# Editing a minibinder against a WYL domain-containing protein

The target is a WYL domain-containing protein from Bacillaceae, and the sequence used here may represent just one domain of it.

Target sequence: MERLLLKAVQTRQKIEMIYLNSDQRASHRIIRVLSFSETMVTAFCFKRGQIRTFKKDRILSIQPYYARRPGA

The binder is a helical miniprotein of 79 residues.

Starting design: SPAREAIRLLARAVRAGRRGGYPINFSVVGRLLSLIRAEDREAFREAARLLRENVRVRRLPPSARREYRRFLAFVRRNQ

Here is the predicted structure of the unmutated complex.
Amino acid sequence: MERLLLKAVQTRQKIEMIYLNSDQRASHRIIRVLSFSETMVTAFCFKRGQIRTFKKDRILSIQPYYARRPGA
Amino acid sequence: SPAREAIRLLARAVRAGRRGGYPINFSVVGRLLSLIRAEDREAFREAARLLRENVRVRRLPPSARREYRRFLAFVRRNQ
């Protein structure tokens, strides 16, 4: 996880995240990571249009977000 | 339904782990599956099947492997 977060901060690569909300529902999010610590990720959340903090222990998965690509 | 949405998102996460090598947090998976089971036992069985078919244990780090084995034992007791 940390390698992808570090690379995302450095490159401004958008991240696709699946996150377990405090209400115990899974959600899909697109984020731009600003910083992270041992326990938290601070990112711009495109769904909410604002900066939020996310608990690492609630992150189900992350991966690079790519816009729909042609077959190349 | 919340259970069907959770399965859809779980499938997305599993695909990312399998295709891109982006690991899944199995402690969160366990929490999510417990919520699915409470709502819909058939959905729980479907989600467990999804994990079994798509998770490659030999590619997991030791801590994730332990969590996954613990989860499989739980599923066997509760199907």

The site lies mainly on the target's strands, around Ile18 to His28 and Leu60 to Pro64, with neighbouring loops and the N-terminal helix at its margins. The starting binder meets it with helix 1, helix 2 and the loop between them. In that loop, the binder's Asn25 hydrogen bonds to the backbone of the target's Ile59 and Leu60.

All structures and effects described here come from computation, and none has been measured in an experiment. Each step edits the working design, the best one found up to that point, and is compared with it.

## Step 1: Leu32 to Val and Leu35 to Ile

Set against the starting design, this variant is predicted to be a stronger binder. Both edits are in helix 2. Leu32 rested against the target's Ala26, whereas the shorter Val only grazes the target's Leu20 and Leu60. Ile35 keeps the contact that Leu made with the target's Gln24.

In helix 1, binder Leu10 gains a contact with target Leu60 as binder Ala13 loses one, and binder Arg12 leaves target Ile18. The helices may settle better with less bulk between them and the target, but neither edit can be credited alone. Both enter the working design.

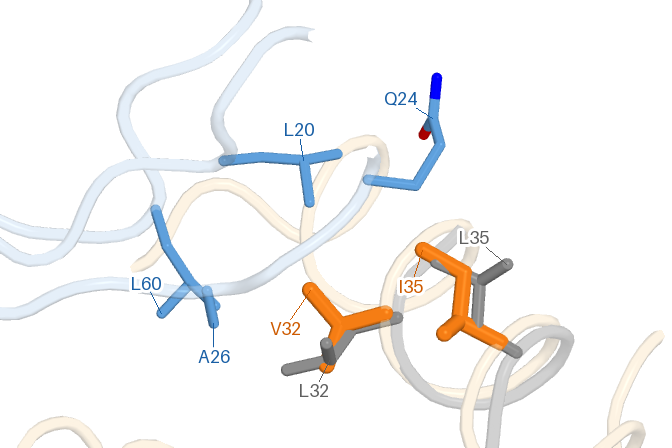
Leu32 to Val and Leu35 to Ile near the target's Leu20, Gln24, Ala26 and Leu60, with old side chains in gray, new ones in orange and target residues in blue. Throughout, dashed lines are the polar contacts of just the one model drawn; the text follows the consensus of the predictions, so the two can differ.

## Step 2: Glu53 to Asp

With this edit, the modelled interaction is essentially undisturbed. Position 53 is in helix 3, and neither acid makes a lasting contact with the target. Shortening the side chain also preserves its charge. The working design keeps Glu53.

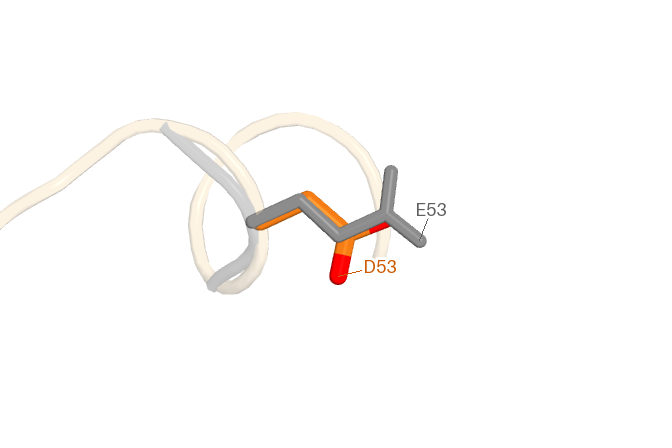
Glu53 to Asp, with no target residue near enough to draw.

## Step 3: Leu10 to Phe and Ile35 to Glu

Given these edits, the model would expect greatly diminished binding. Leu10 in helix 1 lay against the target's Leu60, and Ile35 in helix 2 against its Gln24. The variant cannot be placed reliably on the target, so its contacts are unknown. A rigid ring may crowd the first position, or a charge may be unwelcome at the second. Both edits are discarded.

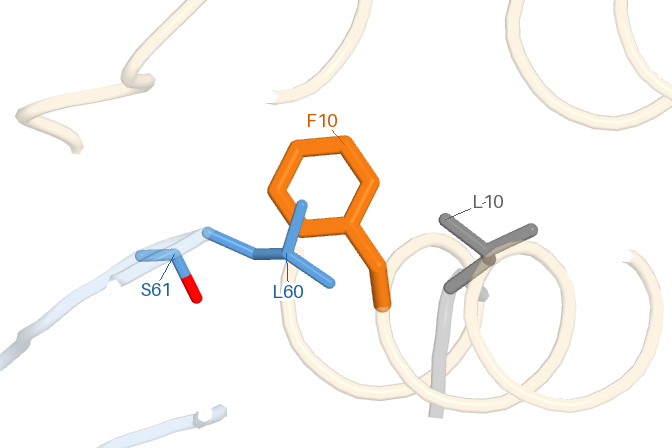
Leu10 to Phe beside the target's Leu60 and Ser61.

## Step 4: Tyr22 to Gln

The Gln22 variant is predicted to bind far more weakly than the working design. In the binder's loop, Tyr22 spanned the target's Leu4, Gln63 and Pro64. Gln retains Leu4 and hydrogen bonds to the backbone of the target's Met1, but gives up the other two.

Contacts also appear elsewhere, including binder Ala13 and Ile24 with target Leu60. These gains apparently cannot make up for replacing a broad packing surface with a flexible polar side chain. Tyr22 stays.

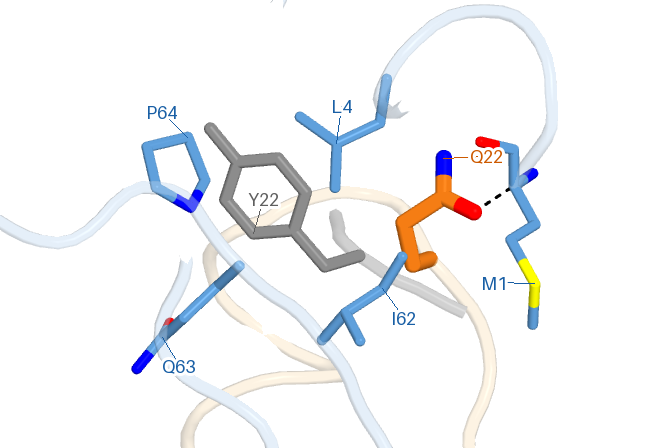
Tyr22 to Gln among the target's Met1, Leu4, Ile62, Gln63 and Pro64.

## Step 5: Val28 to Phe

This edit severely undermines the predicted interaction. Val28, in helix 2, nestled among the target's Leu20, Arg58, Ile59 and Leu60. With Phe, the model finds no dependable arrangement of the complex. The likely reason is that a space suited to Val cannot take an aromatic ring. The edit is dropped.

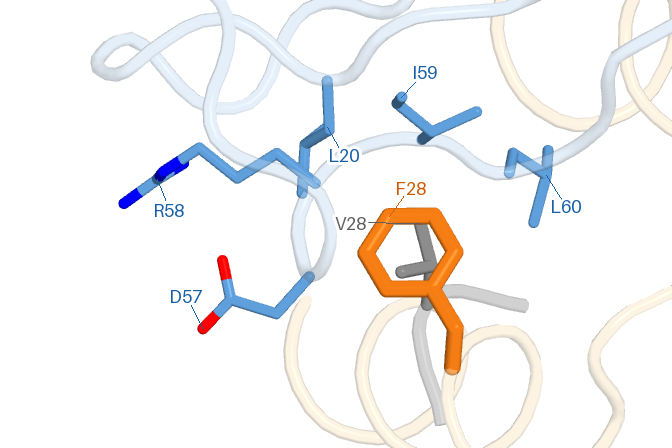
Val28 to Phe, shown with the target's Leu20, Asp57, Arg58, Ile59 and Leu60.

## Step 6: Ala13 to Val

With Val at position 13, binding is expected to be much poorer. Ala13 in helix 1 only brushed the target's Ile18, Leu60 and Ser61, and Val presses against all three. The closer contact does not itself explain the loss. In this pose, the branched side chain may hold the helix away from its best position. Ala13 is retained.

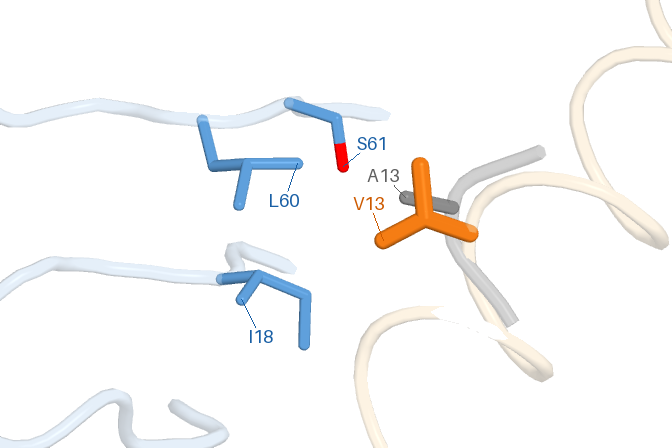
Ala13 to Val next to the target's Ile18, Leu60 and Ser61.

## Step 7: Pro23 to Phe

Compared with the working design, the Phe23 variant is a stronger binder in the model. The loop's Pro23 made only glancing contact with the target's Met1, Leu60 and Ser61. Phe lies against the target's Met1 and Ile62 and forms a backbone-to-backbone hydrogen bond with Ile62. Proline lacks an amide hydrogen, so its replacement may help the loop pair with the strand, besides adding nonpolar surface.

The whole pose shifts. Binder Ala13 now meets target Ile18 and makes a backbone hydrogen bond to target Gln63, while binder Arg19 reaches target Tyr66. The binder loses the contacts of Leu10 with target Leu60 and Tyr22 with target Leu4, along with the salt bridge from Arg12 to target Glu16. Phe23 is carried forward.

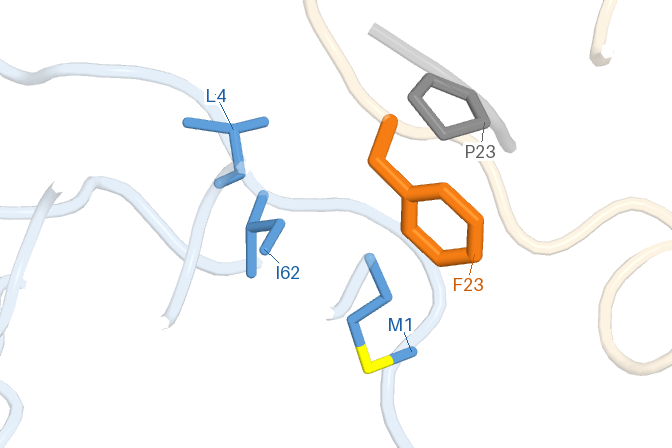
Pro23 to Phe near the target's Met1, Leu4 and Ile62.

## Step 8: Tyr22 to Ile

The edit reinforces the computed interaction. In the shifted pose, Tyr22 leaned only on the target's Gln63, while Ile reaches both Ser61 and Gln63. Binder Arg18 also replaces Arg19 against the target's Tyr66.

Taken with step 4, this suggests that position 22 benefits from nonpolar packing along the strand and need not be aromatic, although Gln was tested in the earlier pose. Ile22 joins the working design.

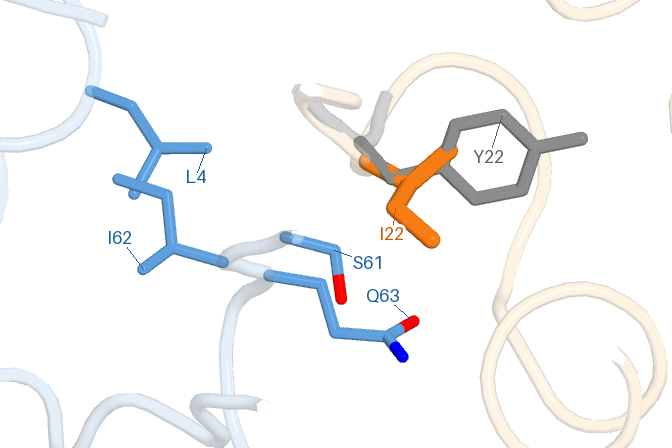
Tyr22 to Ile with the target's Leu4, Ser61, Ile62 and Gln63.

## Step 9: Ala13 to Ile and Val28 to Ala

Given this pair, the model would expect binding to be about the same. Ile13 keeps the contact with target Ile18 and the backbone hydrogen bond to target Gln63, and adds the target's Glu16 and His28. Val28 rested on the target's Asp57 and Leu60, which Ala hardly reaches. Binder Ile22 loses target Ser61.

Unlike Val in step 6, a branched residue is tolerated at position 13 here, perhaps because the shifted pose or the smaller residue at 28 gives it room. Neither edit is kept.

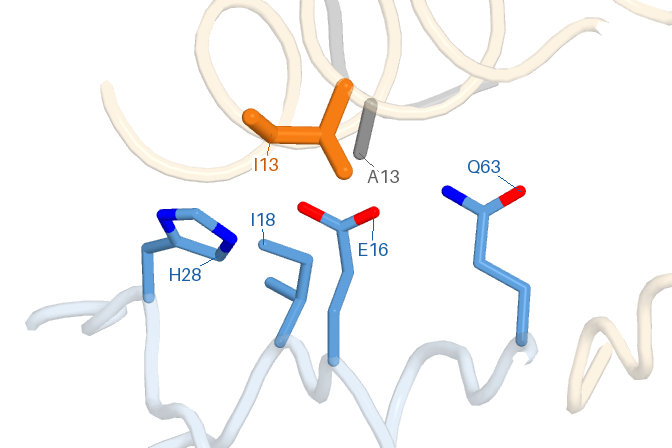
Ala13 to Ile beside the target's Glu16, Ile18, His28 and Gln63.

## Step 10: Val28 to Ala

The Ala28 variant is predicted to be roughly equivalent to the working design. Ala only skims the target's Asp57, Ile59 and Leu60, and binder Ile22 again loses target Ser61. Val's closer packing thus seems dispensable, which also implies that Ile13 was not offsetting a substantial loss in step 9. Val28 remains.

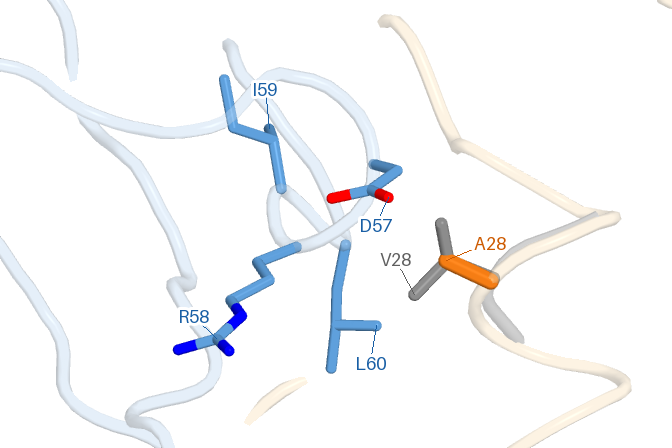
Val28 to Ala near the target's Asp57, Arg58, Ile59 and Leu60.

## Step 11: Val28 to Ala and Val75 to Ile

These edits leave the modelled interaction largely as it was. Ala28 again loosens the contact with the target's Asp57 and Leu60. Position 75, in helix 4, does not consistently meet the target as Val or Ile, so the added carbon has no evident role at the interface. Neither edit is adopted.

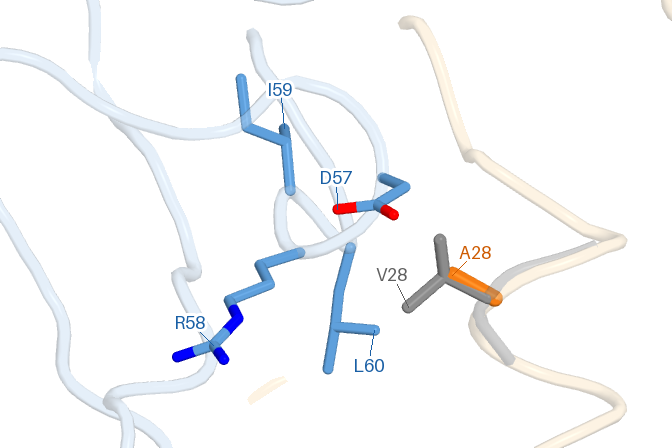
Val28 to Ala, drawn with target residues Asp57 through Leu60.

## Step 12: Ala6 to Gly and Val28 to Ala

Expected binding is little altered by this combination. Ala6 in helix 1 lightly touched the target's Leu20, Ala26 and Leu60, and Gly keeps only a faint contact with Ala26. Ala28 draws back from the target's Asp57 and Leu60 as before. Both positions appear to tolerate trimming, but the working design stays unchanged.

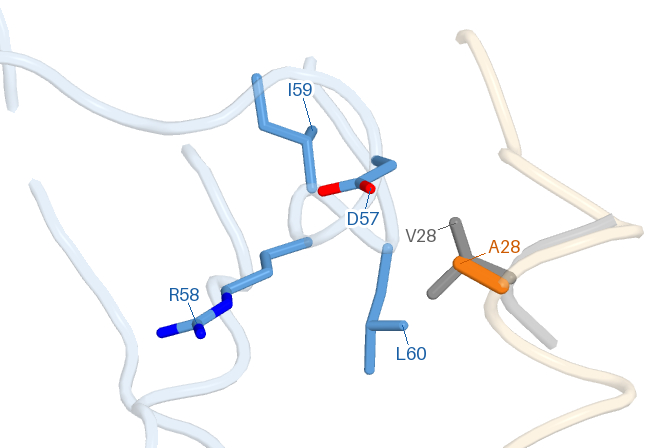
Val28 to Ala against the target's Asp57, Arg58, Ile59 and Leu60.

## Step 13: Val55 to Ile

The Ile55 variant is computed to bind about as well as the working design. This loop position has no persistent target contact with either side chain, and the exchange conserves nonpolar, branched chemistry. Val55 is kept.

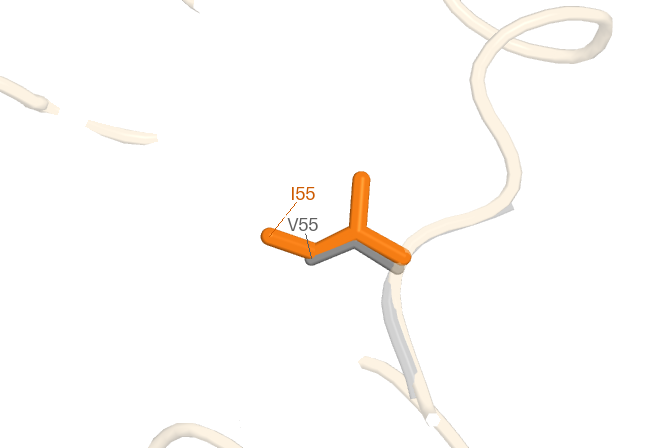
Val55 to Ile, with no target residue close enough to show.

## Step 14: Glu39 to Arg

The charge reversal leaves the predicted interaction much the same. Although position 39 belongs to helix 2, neither Glu nor Arg engages the target steadily, so there is no stable charge pairing to gain or lose. Glu39 stays.

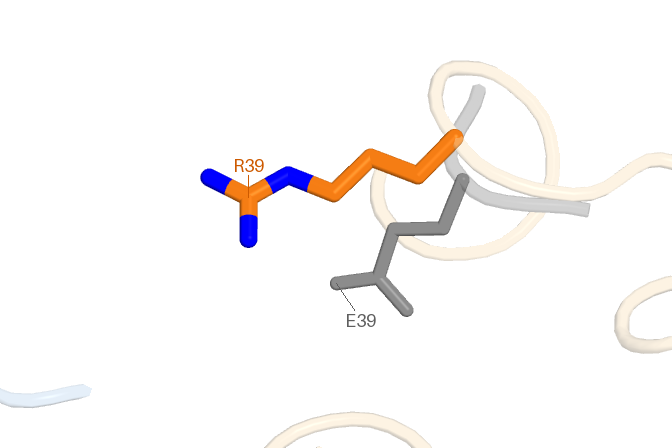
Glu39 to Arg, with no target residue within drawing range.

## Step 15: Val32 to Phe

Given Phe32, the model would expect sharply diminished binding. Val only grazed the target's Leu20 and Leu60, whereas Phe bears on both and on Ala26. Binder Val28 also gains target Arg58. However, binder Leu9 loses the target's Ile18 and Ala26, and binder Arg18 loses Tyr66.

The ring seems to win local contact by displacing helix 1. A preference for a small residue here would also agree with step 1. The edit is rejected.

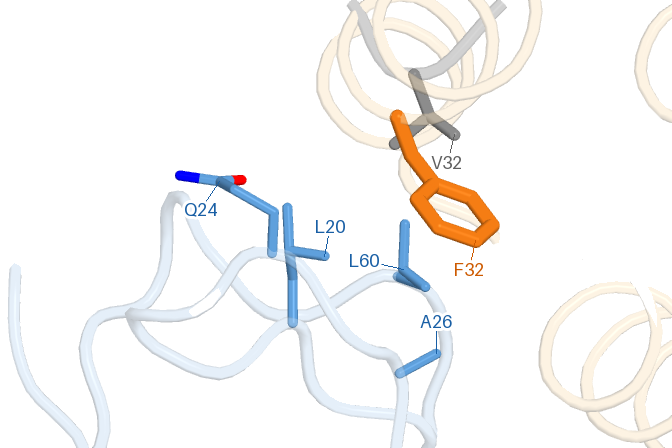
Val32 to Phe among the target's Leu20, Gln24, Ala26 and Leu60.

## Step 16: Glu53 to Asp

On the current working design, the Asp53 variant is again predicted to be a comparable binder. As in step 2, this helix 3 position stays out of the interface with either acid. Glu53 is retained.

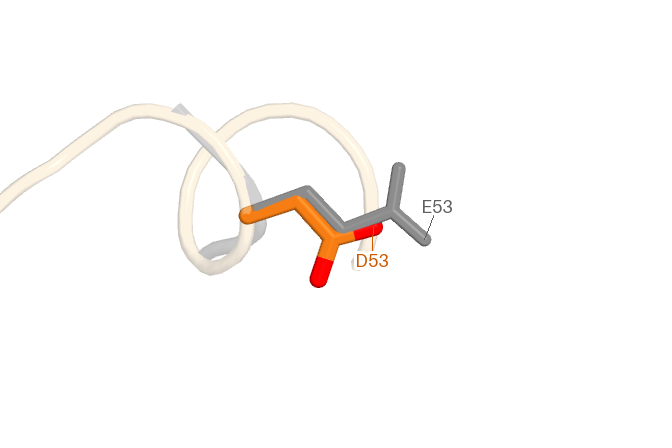
Glu53 to Asp, with no target residue nearby to display.

## Step 17: Gly17 to Phe

This edit weakens the modelled interaction. Gly17 in the loop just reached the target's Gln63, and Phe finds no lasting partner. Binder Ala13 loses target Ile18 and its hydrogen bond to Gln63, and binder Arg18 loses target Tyr66.

Some earlier contacts return, namely binder Arg12's salt bridge to target Glu16 and binder Val28's packing with target Leu20 and Arg58. Glycine may permit a backbone turn that the more favorable pose needs. Gly17 stays.

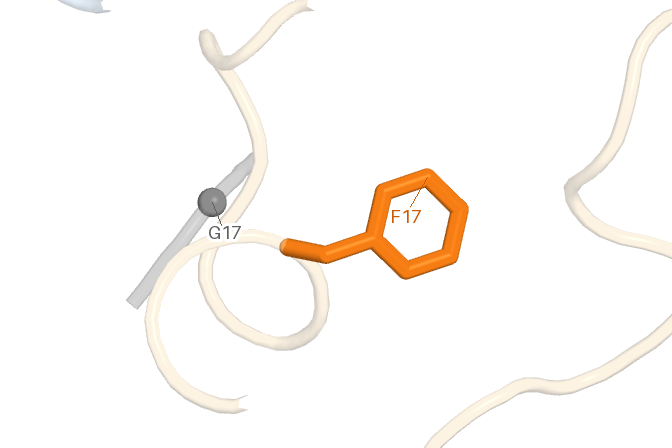
Gly17 to Phe, with the old binder laid onto the new pose and no target residue close enough to draw.

## Step 18: Ala6 to Phe and Leu10 to Gln

Binding is expected to fall steeply with these two helix 1 edits. Phe6 presses on the target's Ala26 and Leu60, which Ala only brushed. Leu10, back against target Leu60 in the working design, gives way to a Gln that scarcely meets Ile18, Leu60 and Ser61 of the target.

Binder Gly17 gains a backbone hydrogen bond to target Gln63, but binder Arg18 and Ile22 lose target Tyr66 and Ser61, respectively. Crowding at 6, polarity at 10 or both could be responsible. Neither edit is kept.

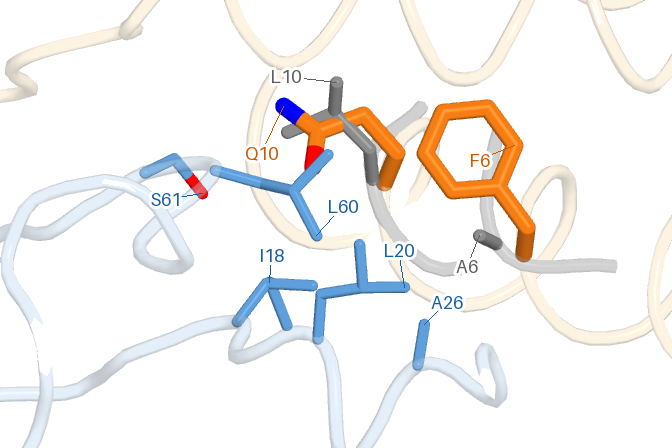
Ala6 to Phe and Leu10 to Gln near the target's Ile18, Leu20, Ala26, Leu60 and Ser61.

## Step 19: Leu9 to Trp

Set against the working design, the Trp9 variant is predicted to be a much weaker binder. Leu9 in helix 1 fitted against the target's Ile18, Ala26, Ser27 and His28, and Trp retains only Ile18 and His28. Binder Ala13 also loses target Ile18, and binder Arg18 loses target Tyr66. The large, flat ring probably cannot follow the surface as Leu does. Leu9 remains.

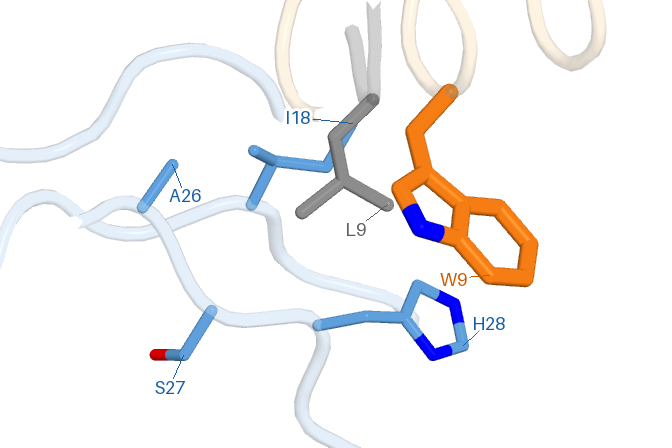
Leu9 to Trp beside the target's Ile18, Ala26, Ser27 and His28.

## The final design

The best design is the one reached in step 8, carrying Tyr22 to Ile, Pro23 to Phe, Leu32 to Val and Leu35 to Ile. It is predicted to bind far better than the start, and its interface is modelled with confidence.

Final design: SPAREAIRLLARAVRAGRRGGIFINFSVVGRVLSIIRAEDREAFREAARLLRENVRVRRLPPSARREYRRFLAFVRRNQ

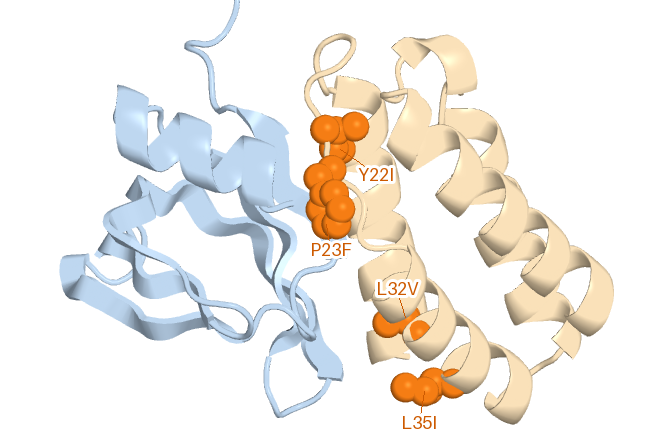
The final complex, with the target in pale blue, the binder in pale orange and the side chains that differ from the start as orange spheres.

## What this target wants from a binder

The predictions favor a binder loop that runs closely along the target's Leu60 to Gln63. Ile22 supplies nonpolar packing against target Ser61 and Gln63, and Phe23 covers target Met1 and Ile62 while pairing with the Ile62 backbone. Asn25, never varied, hydrogen bonds to the backbone of target Lys56, Ile59 and Leu60. Gly is preferred over Phe at 17, in a pose that lets binder Arg18 reach target Tyr66.

On helix 1, the models favor medium-sized aliphatic side chains, with Leu9 across the target's Ile18 and Ala26 to His28, and Leu10 against its Leu60, though position 10 was never edited alone. Ala suffices at 13, where tolerance of larger residues depends on context. On helix 2, small side chains suit the surface near target Leu60, with Val or Ala at 28 and Val at 32. The conservative edits at 53, 55 and 75 and the charge reversal at 39, all away from the interface, offer no predicted gain.

The main thing to avoid is aromatic bulk on the helix faces that meet the target. It is strongly disfavored at 9, 28 and 32, and suspect at 6 and 10. Polar replacements also call for caution, most clearly Gln at 22 and possibly Gln at 10 or Glu at 35.